# Swapping side chains on a minibinder for a TfoX domain

The target is a TfoX N-terminal domain-containing protein from Actinomycetes. Its binding site spans strands and loops, mixing methionines and aromatic rings with positively charged side chains.

Target sequence: MVTEDERRVADASRERLAGLAGPFLSRPGVTWGRMFSTEGLGVRGKIFAVVTHVGDLMAKVPEARADELVADGKVTRMIMRGREMREWVVSPADADDAAWIALLDESYAYLDAITPGG

Starting binder, a helical protein of 86 residues: SEEEVVDKFYDWVEDDLNMEEQLLFIRLFEIVEEKIPEGTGGDYLFDIYENGTEEEVKEYAKEFGFSEKQTEIFIKAMRKYKELAQ

Backbone model:
């Protein structure tokens, strides 16, 4: 159940991500996507970061790097069907901009490297 | 195995769906999670994919209020999951 407070945090986080996105959108192949209220960044059609419905930042990074970030207490692993996702991590809505920018940079670099060029 | 099926399914979502489809797919979890009394949207959707018929999936789409595009992705995902589970 998503509360009204969680929706308000999510709205703020989407606007926050939009405010941080400029440097990423200037990179070749990077696009902003929005379908209904779900918003995120992708490179050549592959999503690397999404604001969740509760306002956290979900991003893809290499598995070894996800292990490090989780061990440092900076993110949690995304859990689907009782399984930790190997390469998807969640940074909390209250993490500072520097933390979000660093995660976005890592995720972009990873997805750019593994996504075939157009 | 069920673990192998789920891994291949998410590989398909990441590799074969375009950005629009991926965003629609993510939104399905959010819509379901807002309407169920407890649990995660993912657990609910995968139970439907695993145990439901195609006709039941279409009826769930109506119940959850999915748009036409959301319904198309829901059915596409269900069909892919069942294919991988064979």
């Amino acid at each position: 159940m998503v509360t009204e407070d969680e929706r308000r945090v999510a709205d703020a986080s989407r606007e926050r991500l939009a405010g941080l996105a400029g440097p990423f959108l200037s990179r070749p192949g990077v696009t902003w996507g929005r379908m209904f209220s779900t918003e995120g960044l992708g490179v050549r059609g592959k999503i690397f970061a999404v604001v969740t419905h509760v306002g956290d930042l979900m991003a893809k990074v290499p598995e070894a790097r996800a292990d490090e970030l989780v061990a440092d207490g900076k993110v949690t692993r995304m859990i689907m069907r009782g399984r930790e996702m190997r390469e998807w991590v969640v940074s909390p809505a209250d993490a500072d901009d520097a933390a979000w920018i660093a995660l976005l940079d890592e995720s972009y670099a990873y997805l750019d490297a593994i996504t075939p060029g157009g | 195995s069920e673990e192998e099926v789920v891994d291949k399914f998410y590989d398909w979502v990441e590799d074969d769906l375009n950005m629009e489809e991926q965003l629609l797919f993510i939104r399905l979890f959010e819509i379901v999670e807002e309407k169920i009394p407890e649990g995660t949207g993912g657990d609910y959707l995968f139970d439907i994919y695993e145990n439901g018929t195609e006709e039941e999936v279409k009826e769930y789409a109506k119940e959850f209020g999915f748009s036409e595009k959301q319904t198309e992705i829901f059915i596409k995902a269900m069909r892919k999951y069942k294919e991988l589970a064979q």

All structures and binding outcomes here are computed, not measured. Each mutant is made from the running best, initially the starting binder, and its swaps carry forward only if it takes over.

## 1. Q22Y+R27L+Q70W

Binder Gln22 hydrogen-bonds to the target's Ile47 backbone, while Arg27 grazes target Phe36 through Thr38 and Gln70 rests on Phe36. Predicted binding by this mutant trails that of the running best. No reliable pose emerges, though losing Gln22's bond may contribute.

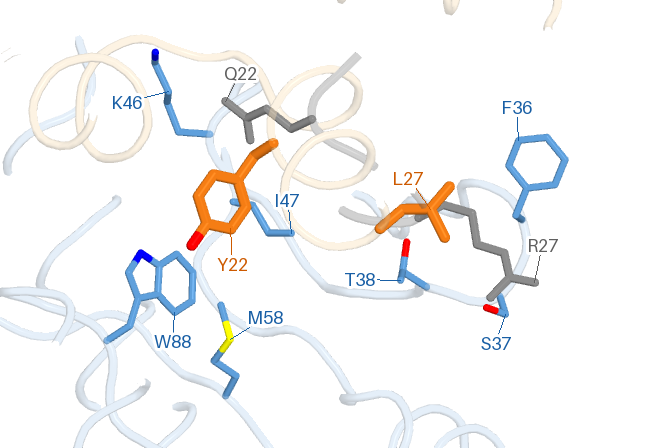
Q22Y and R27L near target Phe36, Thr38 and Ile47, with old side chains gray, new ones orange and target residues blue. Dashes in these pictures mark polar contacts in a single prediction; the text goes by what most predictions agree on, which may be fewer bonds.

## 2. M19V+E30Q

Binder Met19 lies against target Leu41, Gly42, Gly45 and Ile47, and Glu30 hydrogen-bonds to target Thr38. After these swaps, modelled binding is reduced. The pose is uncertain, but short, branched valine may lack methionine's reach.

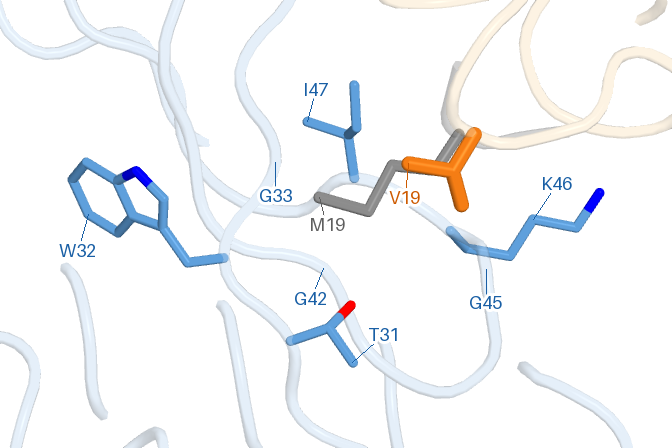
M19V laid onto the earlier pose, near target Gly42, Gly45 and Ile47.

## 3. E20N+G42S

Binder Glu20 touches target Met35, while the binder's Gly42 has no steady partner. As far as predicted binding goes, the pair is beneficial and becomes the running best.

Asn20 keeps the Met35 contact. Ser42 meets target Met80 and hydrogen-bonds to the Arg81 backbone, and binder Asp43 gains a salt bridge to that arginine. Securing this loop plausibly helps, though neither swap is tested alone.

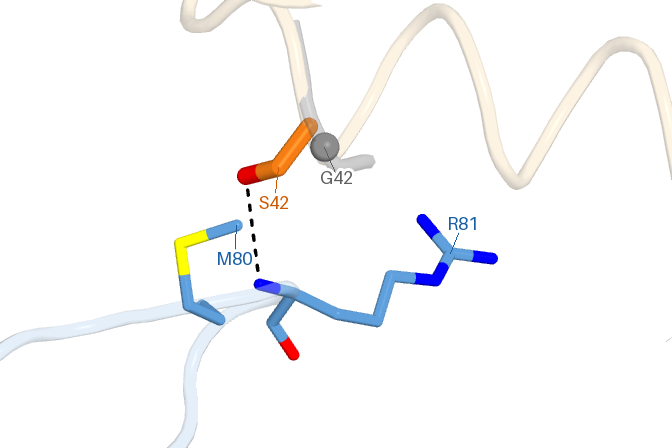
G42S beside target Met80 and Arg81.

## 4. E2Q+D47F

Binder Glu2 skims target Arg81 and Arg83, and Asp47 forms a salt bridge with Arg81. Computed binding falls far behind the running best, with no dependable pose. Removing two negative charges beside an arginine-rich loop probably costs attraction.

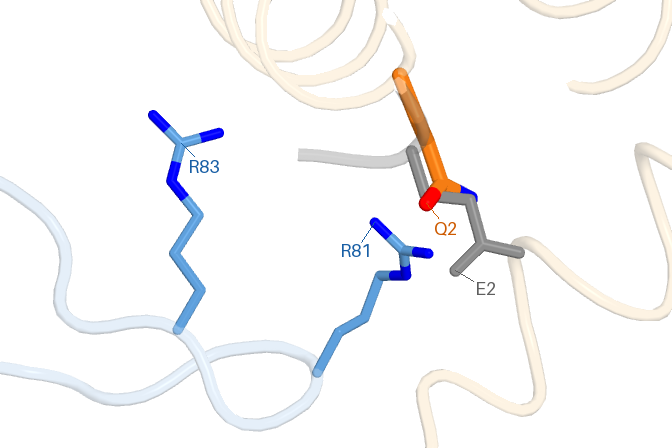
E2Q near target Arg81 and Arg83.

## 5. E14L+E34D

Binder Glu14 pairs with target Lys60 and hydrogen-bonds to Trp88 and Lys46, while Glu34 touches target Val2. After these swaps, predicted binding drops sharply and placement is unclear. Leucine's side chain offers neither charge nor hydrogen bonds, making it the likelier cause.

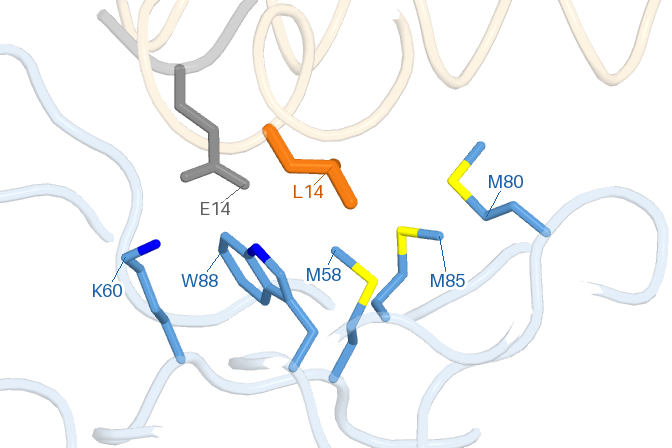
E14L near target Lys60 and Trp88.

## 6. I26Y+K69L

Binder Ile26 sits against target Thr38, and Lys69 brushes target Met35. For modelled binding, the combination is detrimental. With no trustworthy pose, crowding by the larger tyrosine is only a guess.

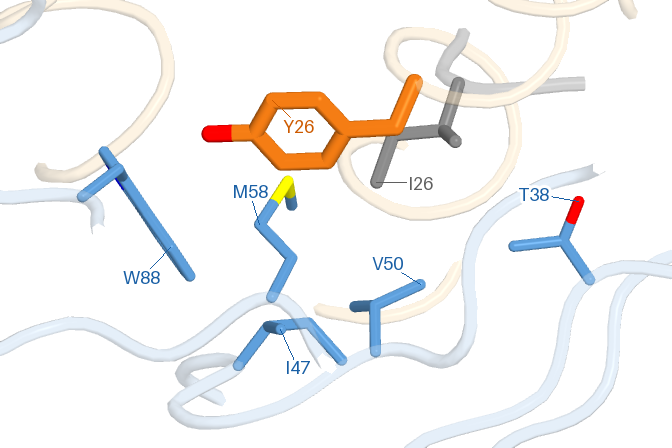
I26Y near target Thr38, Ile47 and Val50.

## 7. E3N+E14R+M19Y

Binder Glu3 and Glu14 form salt bridges with target Arg83 and Lys60, respectively, and Met19 nestles against target Gly42 and Gly45. This mutant's predicted binding lags far behind, and its pose is unresolved. Arginine may repel Lys60, though the lost Glu3 charge or bulky tyrosine could also matter.

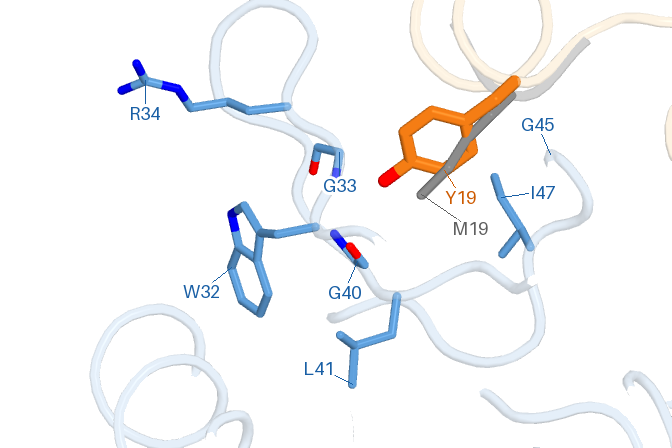
M19Y laid onto the earlier pose, near target Leu41, Gly45 and Ile47.

## 8. D47Y+S67L

Binder Asp47 pairs with target Arg81, and Ser67, in a loop, grazes target Phe36. Computed binding after the swaps is reduced, with no settled pose. As in mutant 4, losing Asp47's charge is a plausible cost.

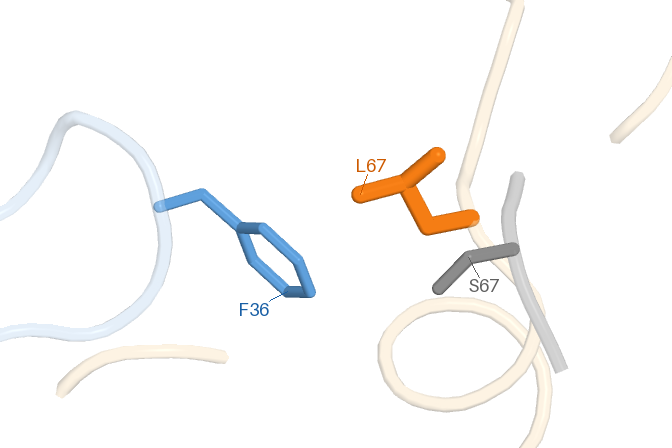
S67L beside target Phe36.

## 9. L17E+K69L

Binder Leu17, in the loop after helix 1, lightly touches target Lys46, and Lys69 skims target Met35. For predicted binding, the pair is strongly detrimental. No reliable complex emerges, and these faint contacts don't explain the loss.

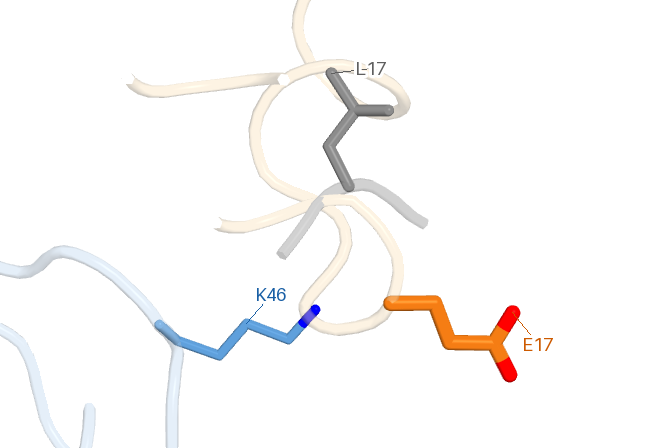
L17E laid onto the earlier pose, beside target Lys46.

## 10. R27G+E30Q+Q70H

Binder Arg27 grazes target Phe36 through Thr38, Glu30 hydrogen-bonds to target Thr38 and the His53 backbone, and Gln70 leans on Phe36. Predicted binding far surpasses that of the running best, so all three swaps carry forward.

Gln30 keeps the Thr38 bond and now bonds to the target's Val51 backbone. His70 stays on Phe36, and Gly27 hardly meets the target. Glutamine can donate a hydrogen bond to a backbone carbonyl, which charged glutamate cannot, and that may suit this strand. Yet E30Q also appears in mutant 2, which loses, so the accompanying swaps evidently matter.

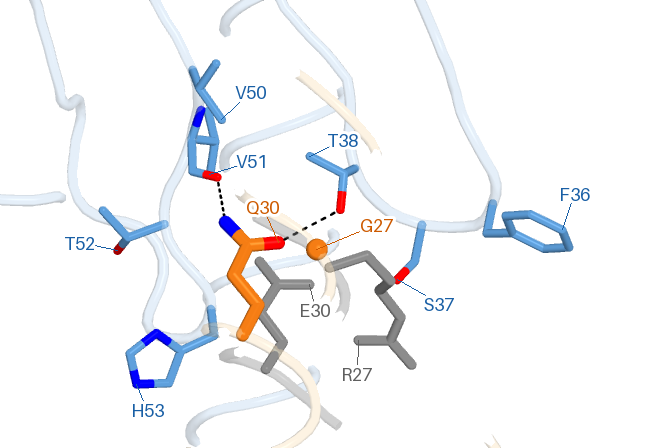
E30Q and R27G near target Thr38, Val51 and His53.

## 11. L23Y+Y81S

Binder Leu23 nestles among target Gly33, Arg34, Met35, Thr38, Glu39 and Ile47, while Tyr81 hydrogen-bonds to target Arg81. After the swaps, modelled binding is greatly reduced.

Tyr23 reaches toward target Phe36 and Val50, Ser81 has no steady contact, and binder Glu14 loses its salt bridge. The larger ring may pry the interface out of position, though Tyr81's lost bond could contribute.

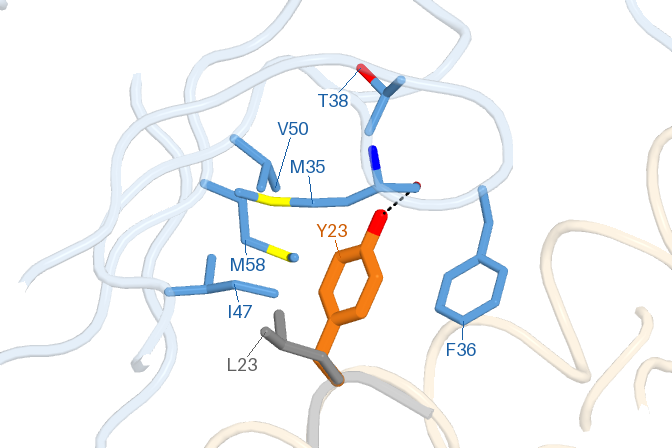
L23Y near target Met35, Phe36 and Val50, with the old binder laid onto the new pose.

## 12. M19L+Q30E

Binder Met19 lies on target Gly42, Gly45 and Ile47, and Gln30 bonds to target Thr38 and Val51. As far as computed binding goes, this pair is very harmful.

The binder shifts, bringing Leu19 to target Lys46, Lys60 and Leu111, and Glu30 to target Thr52 and His53. Branched leucine may fit the glycine surface poorly, and glutamate probably cannot keep the Val51 bond.

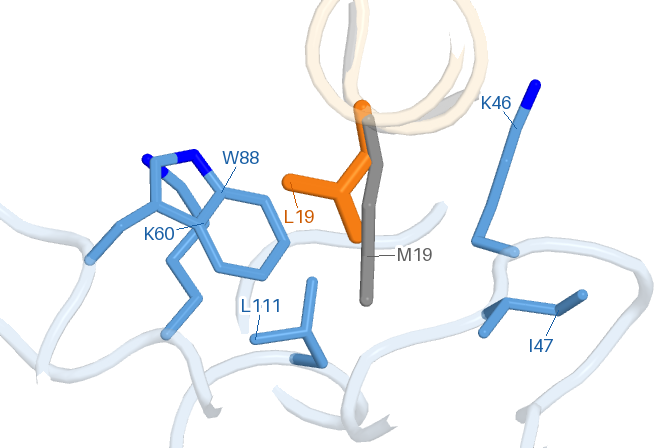
M19L near target Lys46, Lys60 and Leu111, with the old binder laid onto the new pose.

## 13. D16H+L17Q

Binder Asp16 brushes target Lys46, with which Leu17 now makes a backbone hydrogen bond. Predicted binding falls far short of the running best.

His16 has no steady partner, Gln17 only grazes Lys46, and binder Leu23 loses target Thr38 and Glu39. Together with mutant 9, this suggests that Leu17 helps position helix 2.

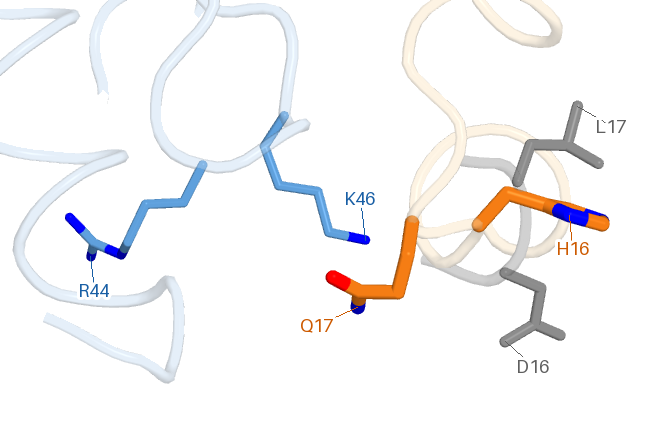
L17Q and D16H near target Arg44 and Lys46, with the old binder laid onto the new pose.

## 14. L23A+Q30E+Y81F

Binder Leu23 fills the patch around target Met35 and Ile47, Gln30 bonds to target Thr38 and Val51, and Tyr81 to target Arg81. Modelled binding after the swaps is much weaker, with no clear pose. Each swap removes packing surface or a hydrogen-bond donor, so all could contribute.

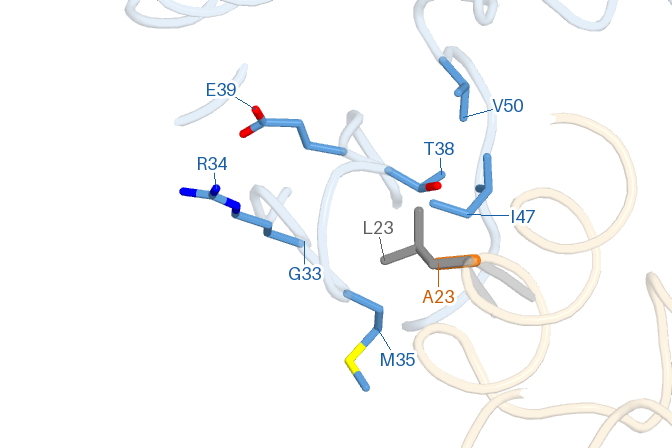
L23A laid onto the earlier pose, near target Met35, Thr38 and Ile47.

## 15. L17D+F46R

Binder Leu17 makes its backbone bond with target Lys46, and Phe46 lies against target Arg81. For predicted binding, the pair is highly detrimental. Placement is uncertain, but Arg46 may repel Arg81, and aspartate may unsettle the binder's loop.

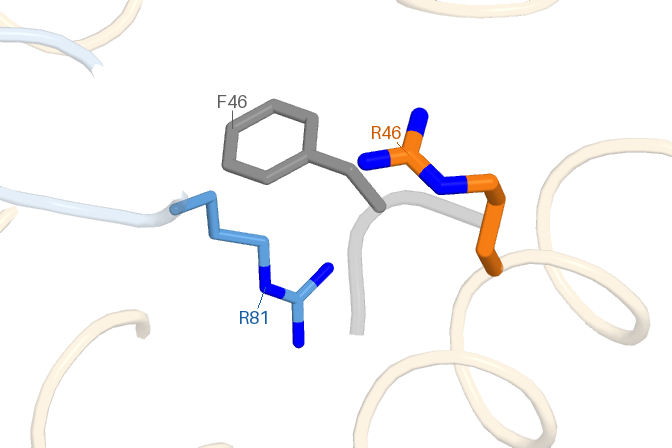
F46R beside target Arg81.

## 16. N20K+L23Y+I36M

Binder Asn20 and Leu23 both touch target Met35, and Ile36 bonds backbone to backbone with target Met1. Computed binding trails the running best by a wide margin, without a credible pose. Tyrosine at 23, shared with mutant 11, is the natural suspect.

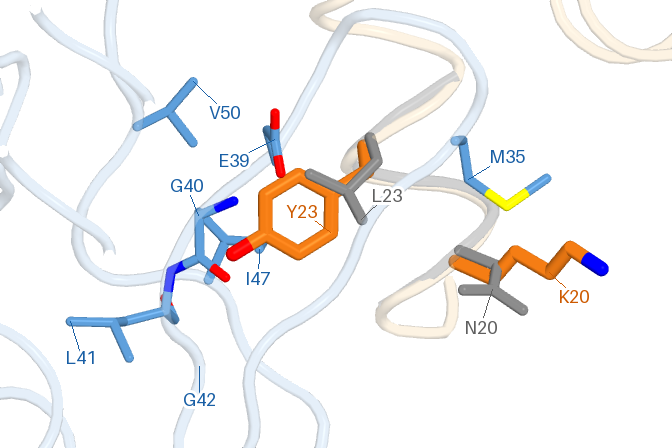
L23Y and N20K laid onto the earlier pose, near target Met35, Glu39 and Ile47.

## 17. E63K+K69Q

Binder Glu63, on helix 4, has no steady target contact, and Lys69 skims target Met35 and Phe36. After these swaps, predicted binding improves, giving a new running best.

Gln69 settles against Phe36, binder Ser42 adds packing with target Arg81, and Lys63 still has no partner. A neutral amide may suit the aromatic ring better than lysine does, though the swaps aren't separated. K69L, also neutral, appears only in losing pairs.

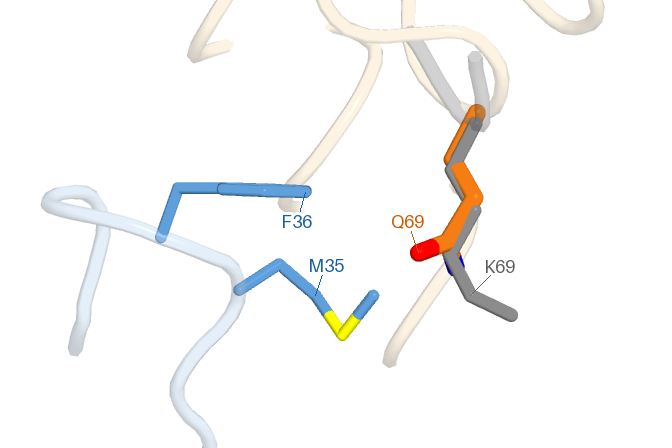
K69Q beside target Met35 and Phe36.

## 18. D7E+N20V+L23H

Binder Asp7 forms a salt bridge with target Arg86, while Asn20 and Leu23 both contact target Met35. As far as modelled binding goes, the trio is severely detrimental. The pose is unresolved, but polar histidine may be a poor match for leucine's snug site.

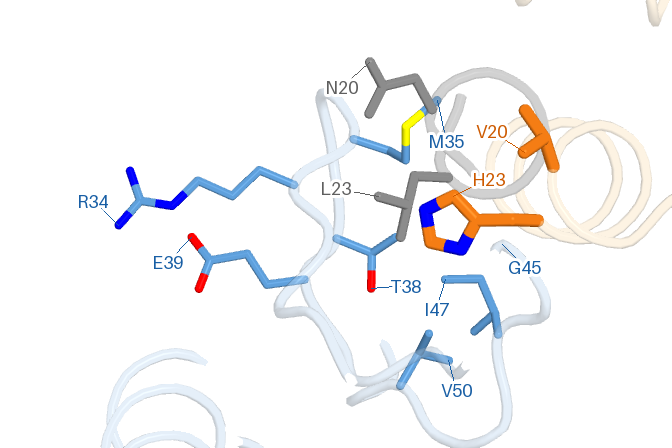
L23H and N20V near target Met35, Thr38 and Ile47.

## What this target wants

The overall best is mutant 17, carrying E20N+R27G+E30Q+G42S+E63K+K69Q+Q70H. Its interface is confidently modelled, and its predicted binding is far better than the starting binder's.

Final sequence: SEEEVVDKFYDWVEDDLNMNEQLLFIGLFQIVEEKIPEGTGSDYLFDIYENGTEEEVKEYAKKFGFSEQHTEIFIKAMRKYKELAQ

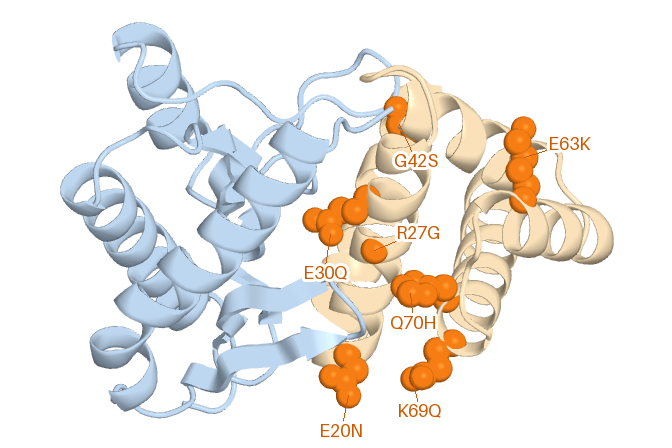
The final complex, with the target pale blue, the binder pale orange and side chains that differ from the start as orange spheres.

Because every mutant combines swaps, preferences at single positions are inferences. Along binder helix 2, the predictions favor flexible methionine at 19 against target Gly42 and Gly45, and leucine at 23 between target Met35 and Ile47. At 30, they favor a neutral amide that bonds to target Thr38 and Val51.

Around that core, they favor acidic binder residues facing the target's positive charges: Glu14 at Lys60, Asp7 at Arg86, and Glu2, Asp47 and Glu50 around Arg81. Small, polar Ser42 and aromatic Phe46 also hold target Arg81, while the binder's Gln69 and His70 cover target Phe36.

The predictions argue against resizing Leu23, putting branched or aromatic residues at 19, making Leu17 polar, and removing acids or adding positive charge opposite the target's lysines and arginines.